The starting design was a helical minibinder of 73 residues, set against a BON domain-containing protein from Planctomycetaceae.

Target sequence: MSATLFVPGPEVLAEQIELAVQSKTGGRVRGLRVHVIDGCVIISGRTSTYYNKQLVTHAAMEAADDALVMNEVEVC

Starting binder: MSPEEIIRLIEEKRYQEVADAIENGELGPPDPRIDEIDYLLTEAAIYEDFGNYALSEEFRRLLIEEYKKLKGI

The predicted pose of the binder on its target:
């Protein structure tokens, strides 16, 4: 398909969010996975600080234009 | 890393470097006060990113205060 003119599909959106999160967190989230299901963005992984966990939500909301984000990243 | 160096990072708004210091154990052994520092650090950074500089500054002030309590200074 040609480039998306309005809203990317869920697989493209998930890839865009993953790239944004990796860029924002500098790779500090291990095992990062992004799923877009029913207009909800679900993000999982592991990181060492609450700071990095919250950067995930921030990056995802920016990339998904304030979509509903469920941040399931574990701080361990 | 010395307490003076950590305070300098906070004052210079180098928040990711402070988060890295927490991850690397440079603020000391596990302590509930480090969890509070992690929270305050996050709030300072996020409110600055949102453009709420007054609230970000307040959290940065609280962050420095909490870190000083951790180090007894």
């Amino acid at each position: 398909m040609s480039a998306t003119l309005f809203v990317p599909g869920p697989e493209v959106l998930a890839e865009q969010i993953e790239l944004a999160v990796q860029s924002k967190t500098g790779g500090r989230v291990r095992g990062l996975r992004v799923h877009v299901i029913d207009g909800c963005v679900i993000i999982s992984g592991r990181t060492s600080t609450y700071y990095n966990k919250q950067l995930v939500t921030h990056a995802a909301m920016e990339a998904a234009d304030d979509a509903l984000v469920m941040n399931e990243v574990e701080v361990c | 890393m010395s307490p003076e160096e950590i305070i300098r990072l906070i004052e210079e708004k180098r928040y990711q470097e402070v988060a890295d210091a927490i991850e690397n154990g440079e603020l000391g052994p596990p302590d509930p006060r480090i969890d509070e520092i992690d929270y305050l650090l996050t709030e300072a950074a996020i409110y600055e990113d949102f453009g709420n500089y007054a609230l970000s500054e307040e959290f940065r002030r609280l962050l420095i205060e909490e870190y000083k309590k951790l180090k007894g200074i």

The binder met the target with its second and third helices. Its Y15, Q16, A19, L41, T42 and A45 surrounded target Y51, while its D38 hydrogen-bonded to the backbone of target Y50 and Y51. Salt bridges joined binder D20 to target R28 and binder D49 to target K24.

All structures and binding effects here came from computation rather than experiment. Each mutant was built on the current lead, the best design up to that point.

## Mutant 1: positions 19, 20 and 50

The replacements were A to P at position 19, D to E at 20 and F to H at 50, where the old residues met target Y51, R28 and H58, respectively. Together they seemed to diminish predicted affinity sharply, and no reliable bound structure emerged. Proline may have disrupted the second helix, though its effect was not isolated.

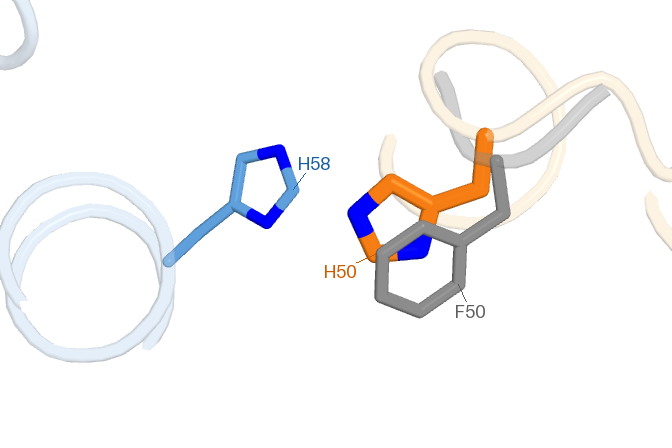
F to H at position 50 near target H58, with the mutant laid onto the earlier pose (old side chain gray, new orange, target blue). In every panel, a dashed line is a polar contact in that particular model; only those that persist from model to model count as bonds in the text.

## Mutant 2: positions 16, 23 and 38

This mutant combined Q to R at position 16, E to A at 23 and D to E at 38. Binder Q16 had touched target R28, Y51 and N52, E23 had rested against target S48, and D38 had held the target backbone. With these in place, predicted binding was far weaker than for the current lead. The binder could not be placed with confidence, and repulsion between the new arginine and target R28 was one possible cause.

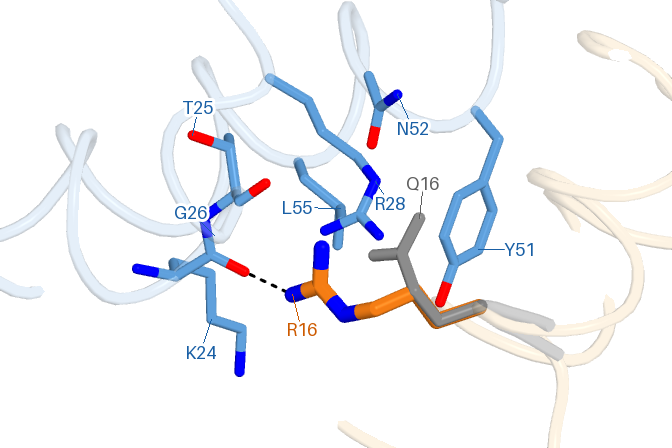
Q to R at position 16, with target residues including R28, Y51 and N52.

## Mutant 3: positions 20, 22 and 41

D to M at position 20, I to V at 22 and L to F at 41 altered residues touching target R28, T49 and Y51, respectively. If tested, the mutant was expected to come out far behind the current lead. Its pose was uncertain. Methionine could not keep the salt bridge, and phenylalanine may have crowded target Y51.

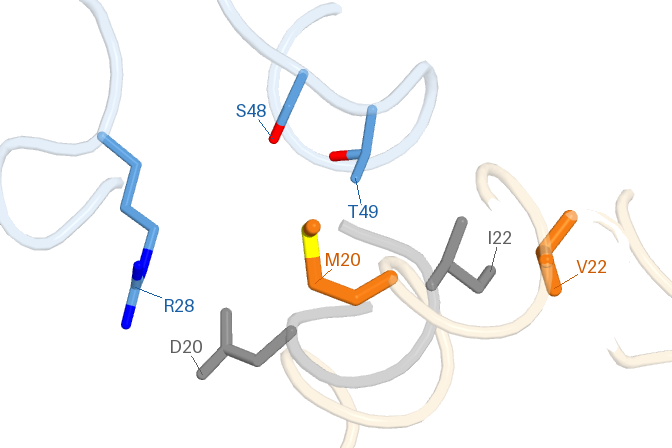
D to M at position 20 and I to V at 22, with target R28, S48 and T49.

## Mutant 4: position 16

Q to D at position 16 changed the second-helix residue that hydrogen-bonded to target N52 and lay against R28 and Y51. It seemed to diminish predicted affinity. Aspartate only grazed target R28 and Y51 and lost the hydrogen bond, probably because it was too short.

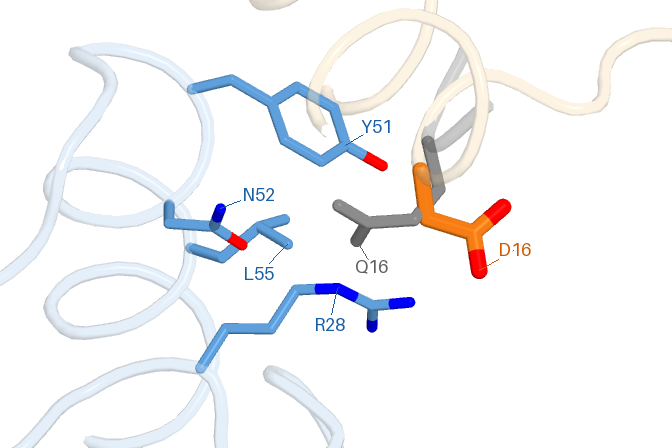
Q to D at position 16, with target R28, Y51, N52 and L55.

## Mutant 5: positions 31, 49 and 62

The replacements were D to S at position 31, D to E at 49 and L to K at 62. Only binder D49 had steady partners, target K24 and H58. With all three in place, modelled binding was about the same as for the current lead, and none was kept. Glutamate preserved the salt bridge, perhaps the main need here, though it lost the hydrogen bond to target H58 and approached the like-charged target E62.

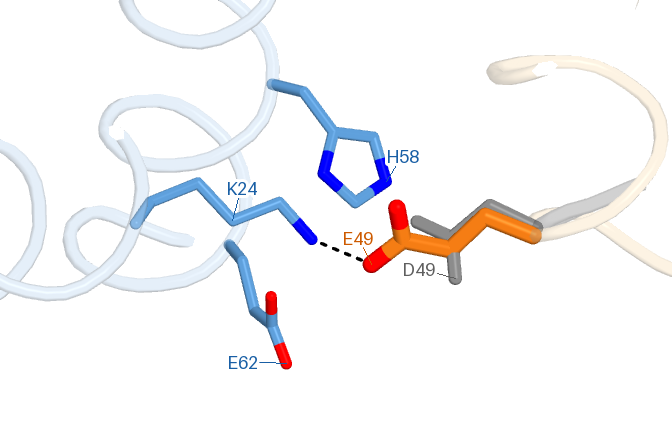
D to E at position 49, with target K24, H58 and E62.

## Mutant 6: position 23

E to I at position 23 changed a second-helix residue resting on target S48. In a test, it was expected to fall behind the current lead. Isoleucine touched both S48 and T49 of the target, but a branched hydrocarbon may have suited these hydroxyl-bearing residues poorly.

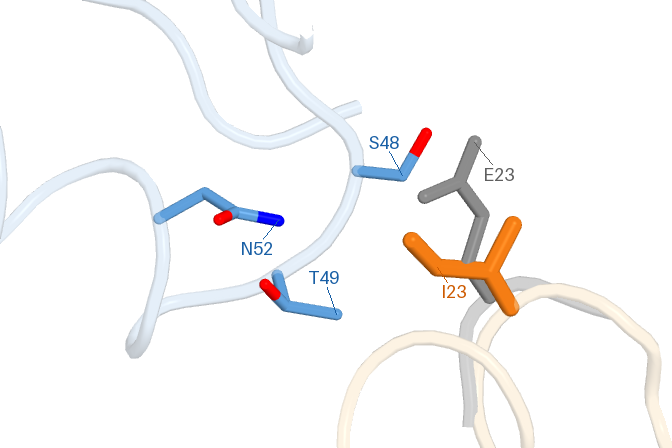
E to I at position 23, with target S48, T49 and N52.

## Mutant 7: position 42

T to F at position 42 replaced a third-helix threonine that touched target Y50, Y51 and Q54 and hydrogen-bonded to the Y51 backbone. It seemed to enhance predicted affinity, and the mutant became the current lead. The ring kept those neighbors and also reached target L55. The added nonpolar contact probably outweighed the lost hydrogen bond.

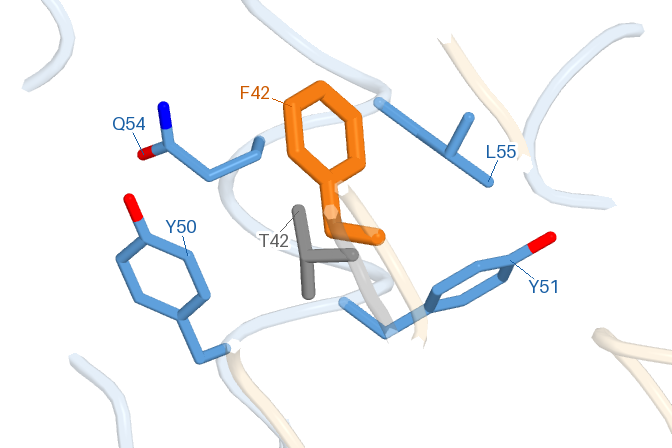
T to F at position 42, with target Y50, Y51, Q54 and L55.

## Mutant 8: position 42

F to L at position 42 removed the ring lying across target Y50, Y51, Q54 and L55. With leucine in place, computed binding was far weaker than for the current lead, and no dependable pose was found. This suggested that hydrophobicity was not enough without the ring's size and flat shape.

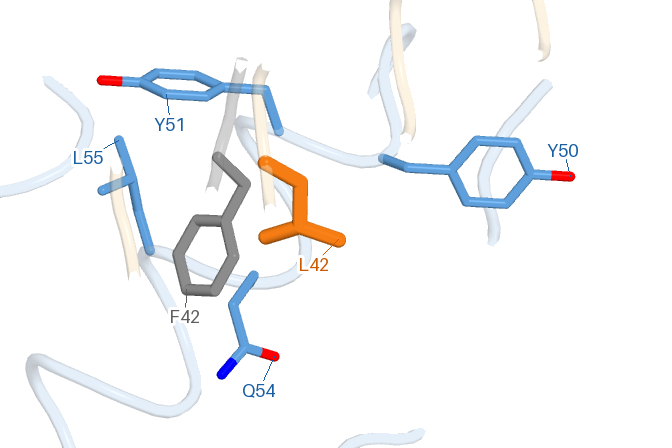
F to L at position 42, with target Y50, Y51, Q54 and L55.

## Mutant 9: positions 23, 39 and 42

E to Y at position 23 and Y to F at 39 accompanied F to L at 42. The old residues had touched target S48, Y50 and the patch around Y51, respectively. If tested, this mutant was expected to trail the current lead badly. Its placement was unresolved, and the leucine, damaging by itself, could have accounted for that.

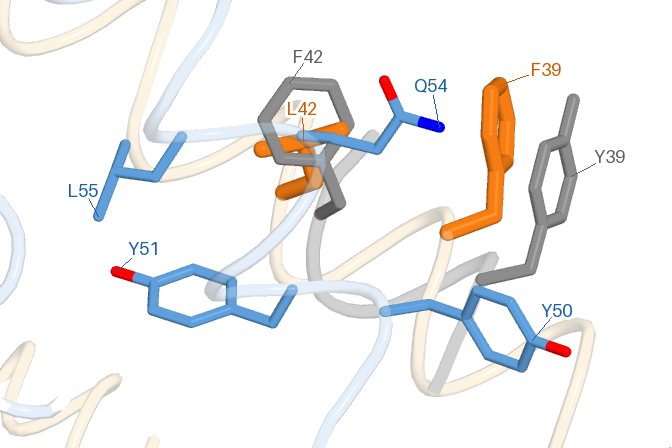
F to L at position 42 and Y to F at 39, with target Y50, Y51, Q54 and L55.

## Mutant 10: positions 14, 35 and 38

This mutant carried R to K at position 14, D to S at 35 and D to E at 38. Only binder D38 had engaged the target, touching T49 and Y50 and bonding to the backbone of Y50 and Y51. The set seemed to enhance predicted affinity, and all three entered the current lead.

Binder E38 kept both backbone bonds. New hydrogen bonds joined binder Q16 to target R28 and binder E23 to target S48, while binder Q16 and I22 left target Y51 and T49, respectively. The longer acid may have let the binder settle differently, though it was never tried alone and had not rescued mutant 2.

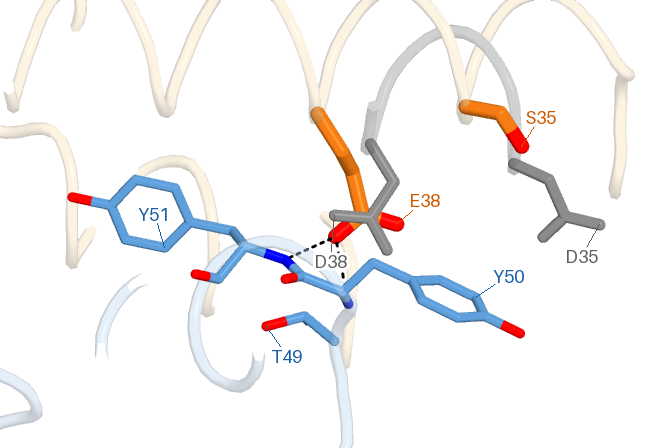
D to E at position 38 and D to S at 35, with target T49, Y50 and Y51.

## Mutant 11: positions 16, 41 and 42

The replacements were Q to E at position 16, L to M at 41 and F to Y at 42. Binder Q16 had bonded to target R28 and N52, L41 had touched target Y51, and F42 by now spanned target Y51, Q54, L55 and H58. With these in place, predicted binding was far weaker than for the current lead. Positions 41 and 42 kept their partners, but binder E16 made neither hydrogen bond and binder A45 lost target Y51. Losing the glutamine amide was a plausible contributor.

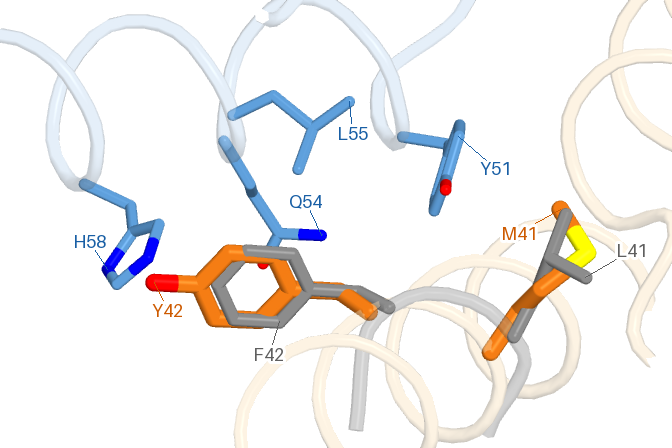
F to Y at position 42 and L to M at 41, with target Y51, Q54, L55 and H58.

## Mutant 12: positions 50, 51 and 54

F to D at position 50 came with G to K at 51 and A to S at 54. Only binder F50 had touched the target, at H58. If tested, the mutant was expected to come out ahead, so it became the current lead. The contacts did not explain the gain: binder D50 gave up target H58 and sat near the like-charged target E62, and the other two made no lasting contact.

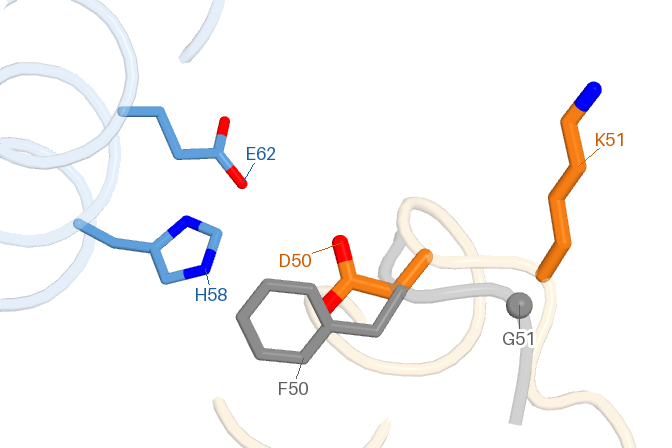
F to D at position 50 and G to K at 51, with target H58 and E62.

## Mutant 13: positions 23, 42 and 50

Here E to D at position 23 joined F to L at 42 and D to E at 50. The old residues had bonded to target S48, covered the patch from Y51 to H58, and sat near E62, respectively. The combination seemed to cut predicted affinity steeply. Binder D23 kept its bond and E50 reached target H58, but L42 fell short of that histidine and binder E38 lost its bond to target Y51. Leucine was again the likeliest cause.

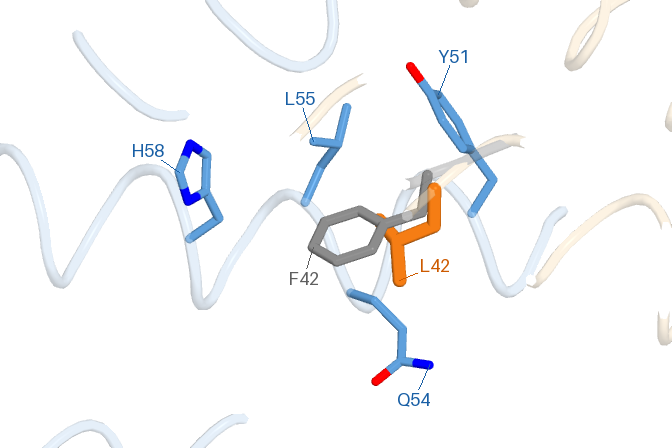
F to L at position 42, with target Y51, Q54, L55 and H58.

## Mutant 14: positions 18, 27 and 43

V to L at position 18, L to F at 27 and E to Q at 43 changed residues without steady target contacts. With them in place, modelled binding roughly matched the current lead, which was retained. Binder Q16 lost its hydrogen bond to target R28, suggesting that this bond was dispensable.

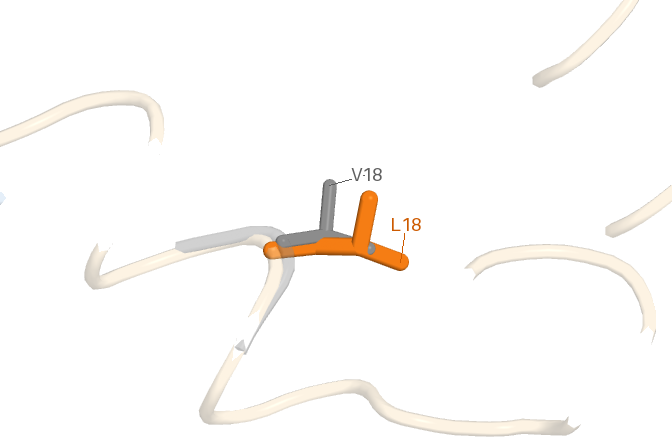
V to L at position 18, with no target residue near enough to draw.

## Mutant 15: position 16

Q to Y at position 16 removed the amide bonded to target R28 and N52. In a test, it was expected to land far behind the current lead. No trustworthy pose emerged. The rigid ring was probably too bulky to take over glutamine's role.

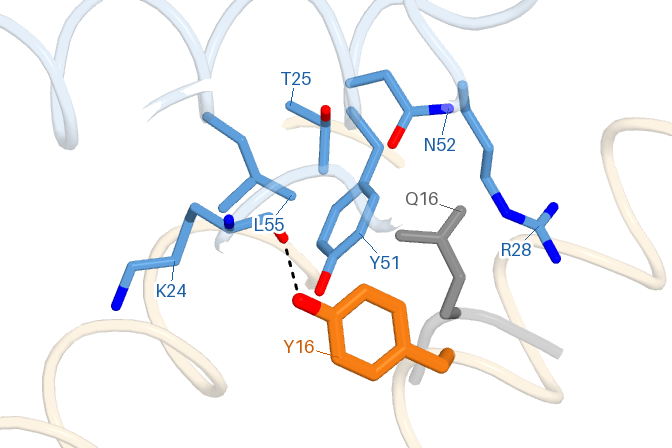
Q to Y at position 16, with target residues including R28, Y51 and N52.

## Mutant 16: positions 20, 41 and 45

The replacements were D to N at position 20, L to A at 41 and A to F at 45. Binder D20 had paired with target R28, and the other two had flanked target Y51. They seemed to diminish predicted affinity greatly. Binder N20 traded the salt bridge for a hydrogen bond, and E23 paired with target R28 as Q16 left it. Binder A41 still touched target Y51, but F45 lay against target L55 and H58 instead. The fit around target Y51 had probably been distorted.

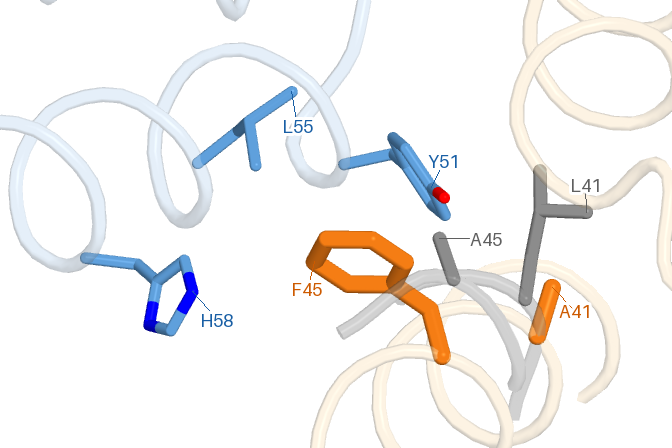
A to F at position 45 and L to A at 41, with target Y51, L55 and H58.

## Mutant 17: position 61

R to K at position 61 altered a fourth-helix residue outside the interface. With it in place, computed binding was about the same as for the current lead, and it was not kept. Lysine preserved the charge and likewise found no target partner.

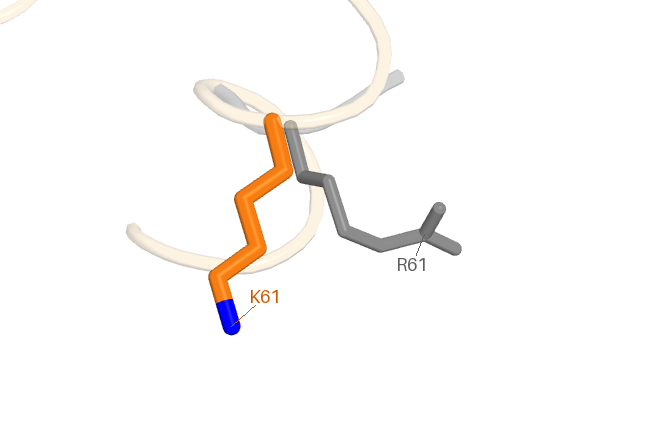
R to K at position 61, with no target residue near enough to draw.

## Mutant 18: position 42

F to M at position 42 replaced the ring covering target Y51, Q54, L55 and H58. If tested, it was expected to finish far behind the current lead. Methionine touched only target Y51 and Q54, so a flexible chain apparently could not cover the same surface. A hydrogen bond gained between binder D49 and target H58 did not appear to compensate.

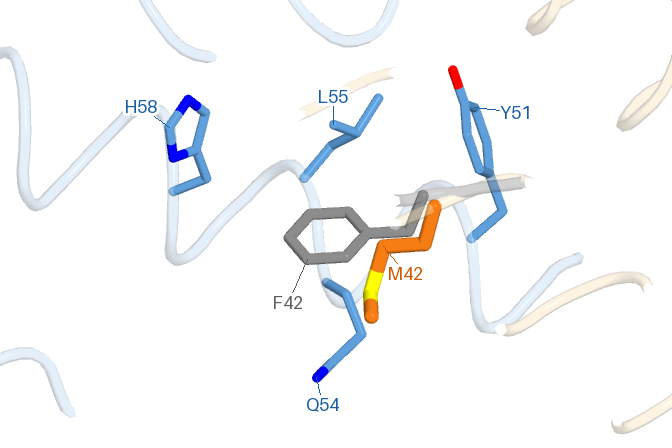
F to M at position 42, with target Y51, Q54, L55 and H58.

## Mutant 19: position 62

L to K at position 62 changed another fourth-helix residue with no lasting target contact. It seemed to leave predicted affinity intact and was not carried forward. The lysine also stayed out of the interface, which probably explained the tolerance.

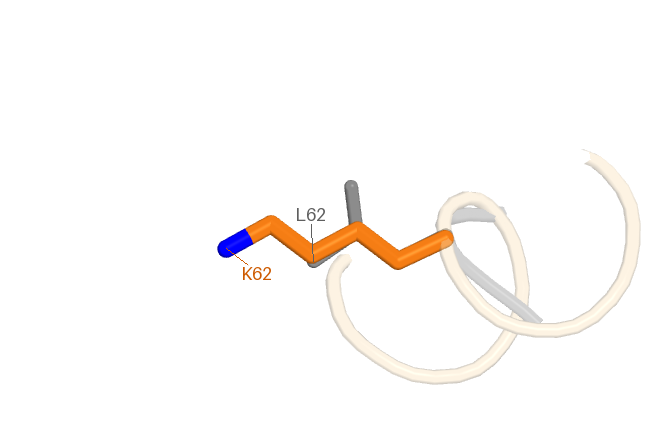
L to K at position 62, with no target residue near enough to draw.

## The resulting design and what the target favored

Mutant 12 was the best design overall, with predicted binding far better than the start. It combined T to F at position 42 with the replacements introduced in mutants 10 and 12.

Final binder: MSPEEIIRLIEEKKYQEVADAIENGELGPPDPRISEIEYLLFEAAIYEDDKNYSLSEEFRRLLIEEYKKLKGI

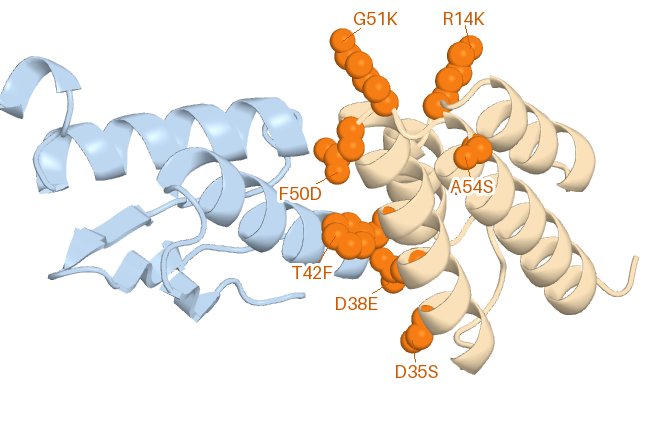
The whole final complex, with the target pale blue, the binder pale orange and side chains that differ from the start as orange spheres.

The predictions favored enclosing target Y51 with binder Y15, A19, L41, F42 and A45. The clearest preferences were phenylalanine at position 42, reaching along the target helix to L55 and H58, and glutamine at 16, bonding to target N52. Around this core, the favored design used acids: E38 at the target backbone, D20 at target R28, E23 at target S48 and D49 at target K24, where glutamate also seemed acceptable.

The predictions argued against leucine or methionine at binder position 42, aspartate or tyrosine at 16, and isoleucine at 23. On the weaker evidence of combined replacements, they also favored keeping the charge at 20, leucine at 41 and small alanines at 19 and 45.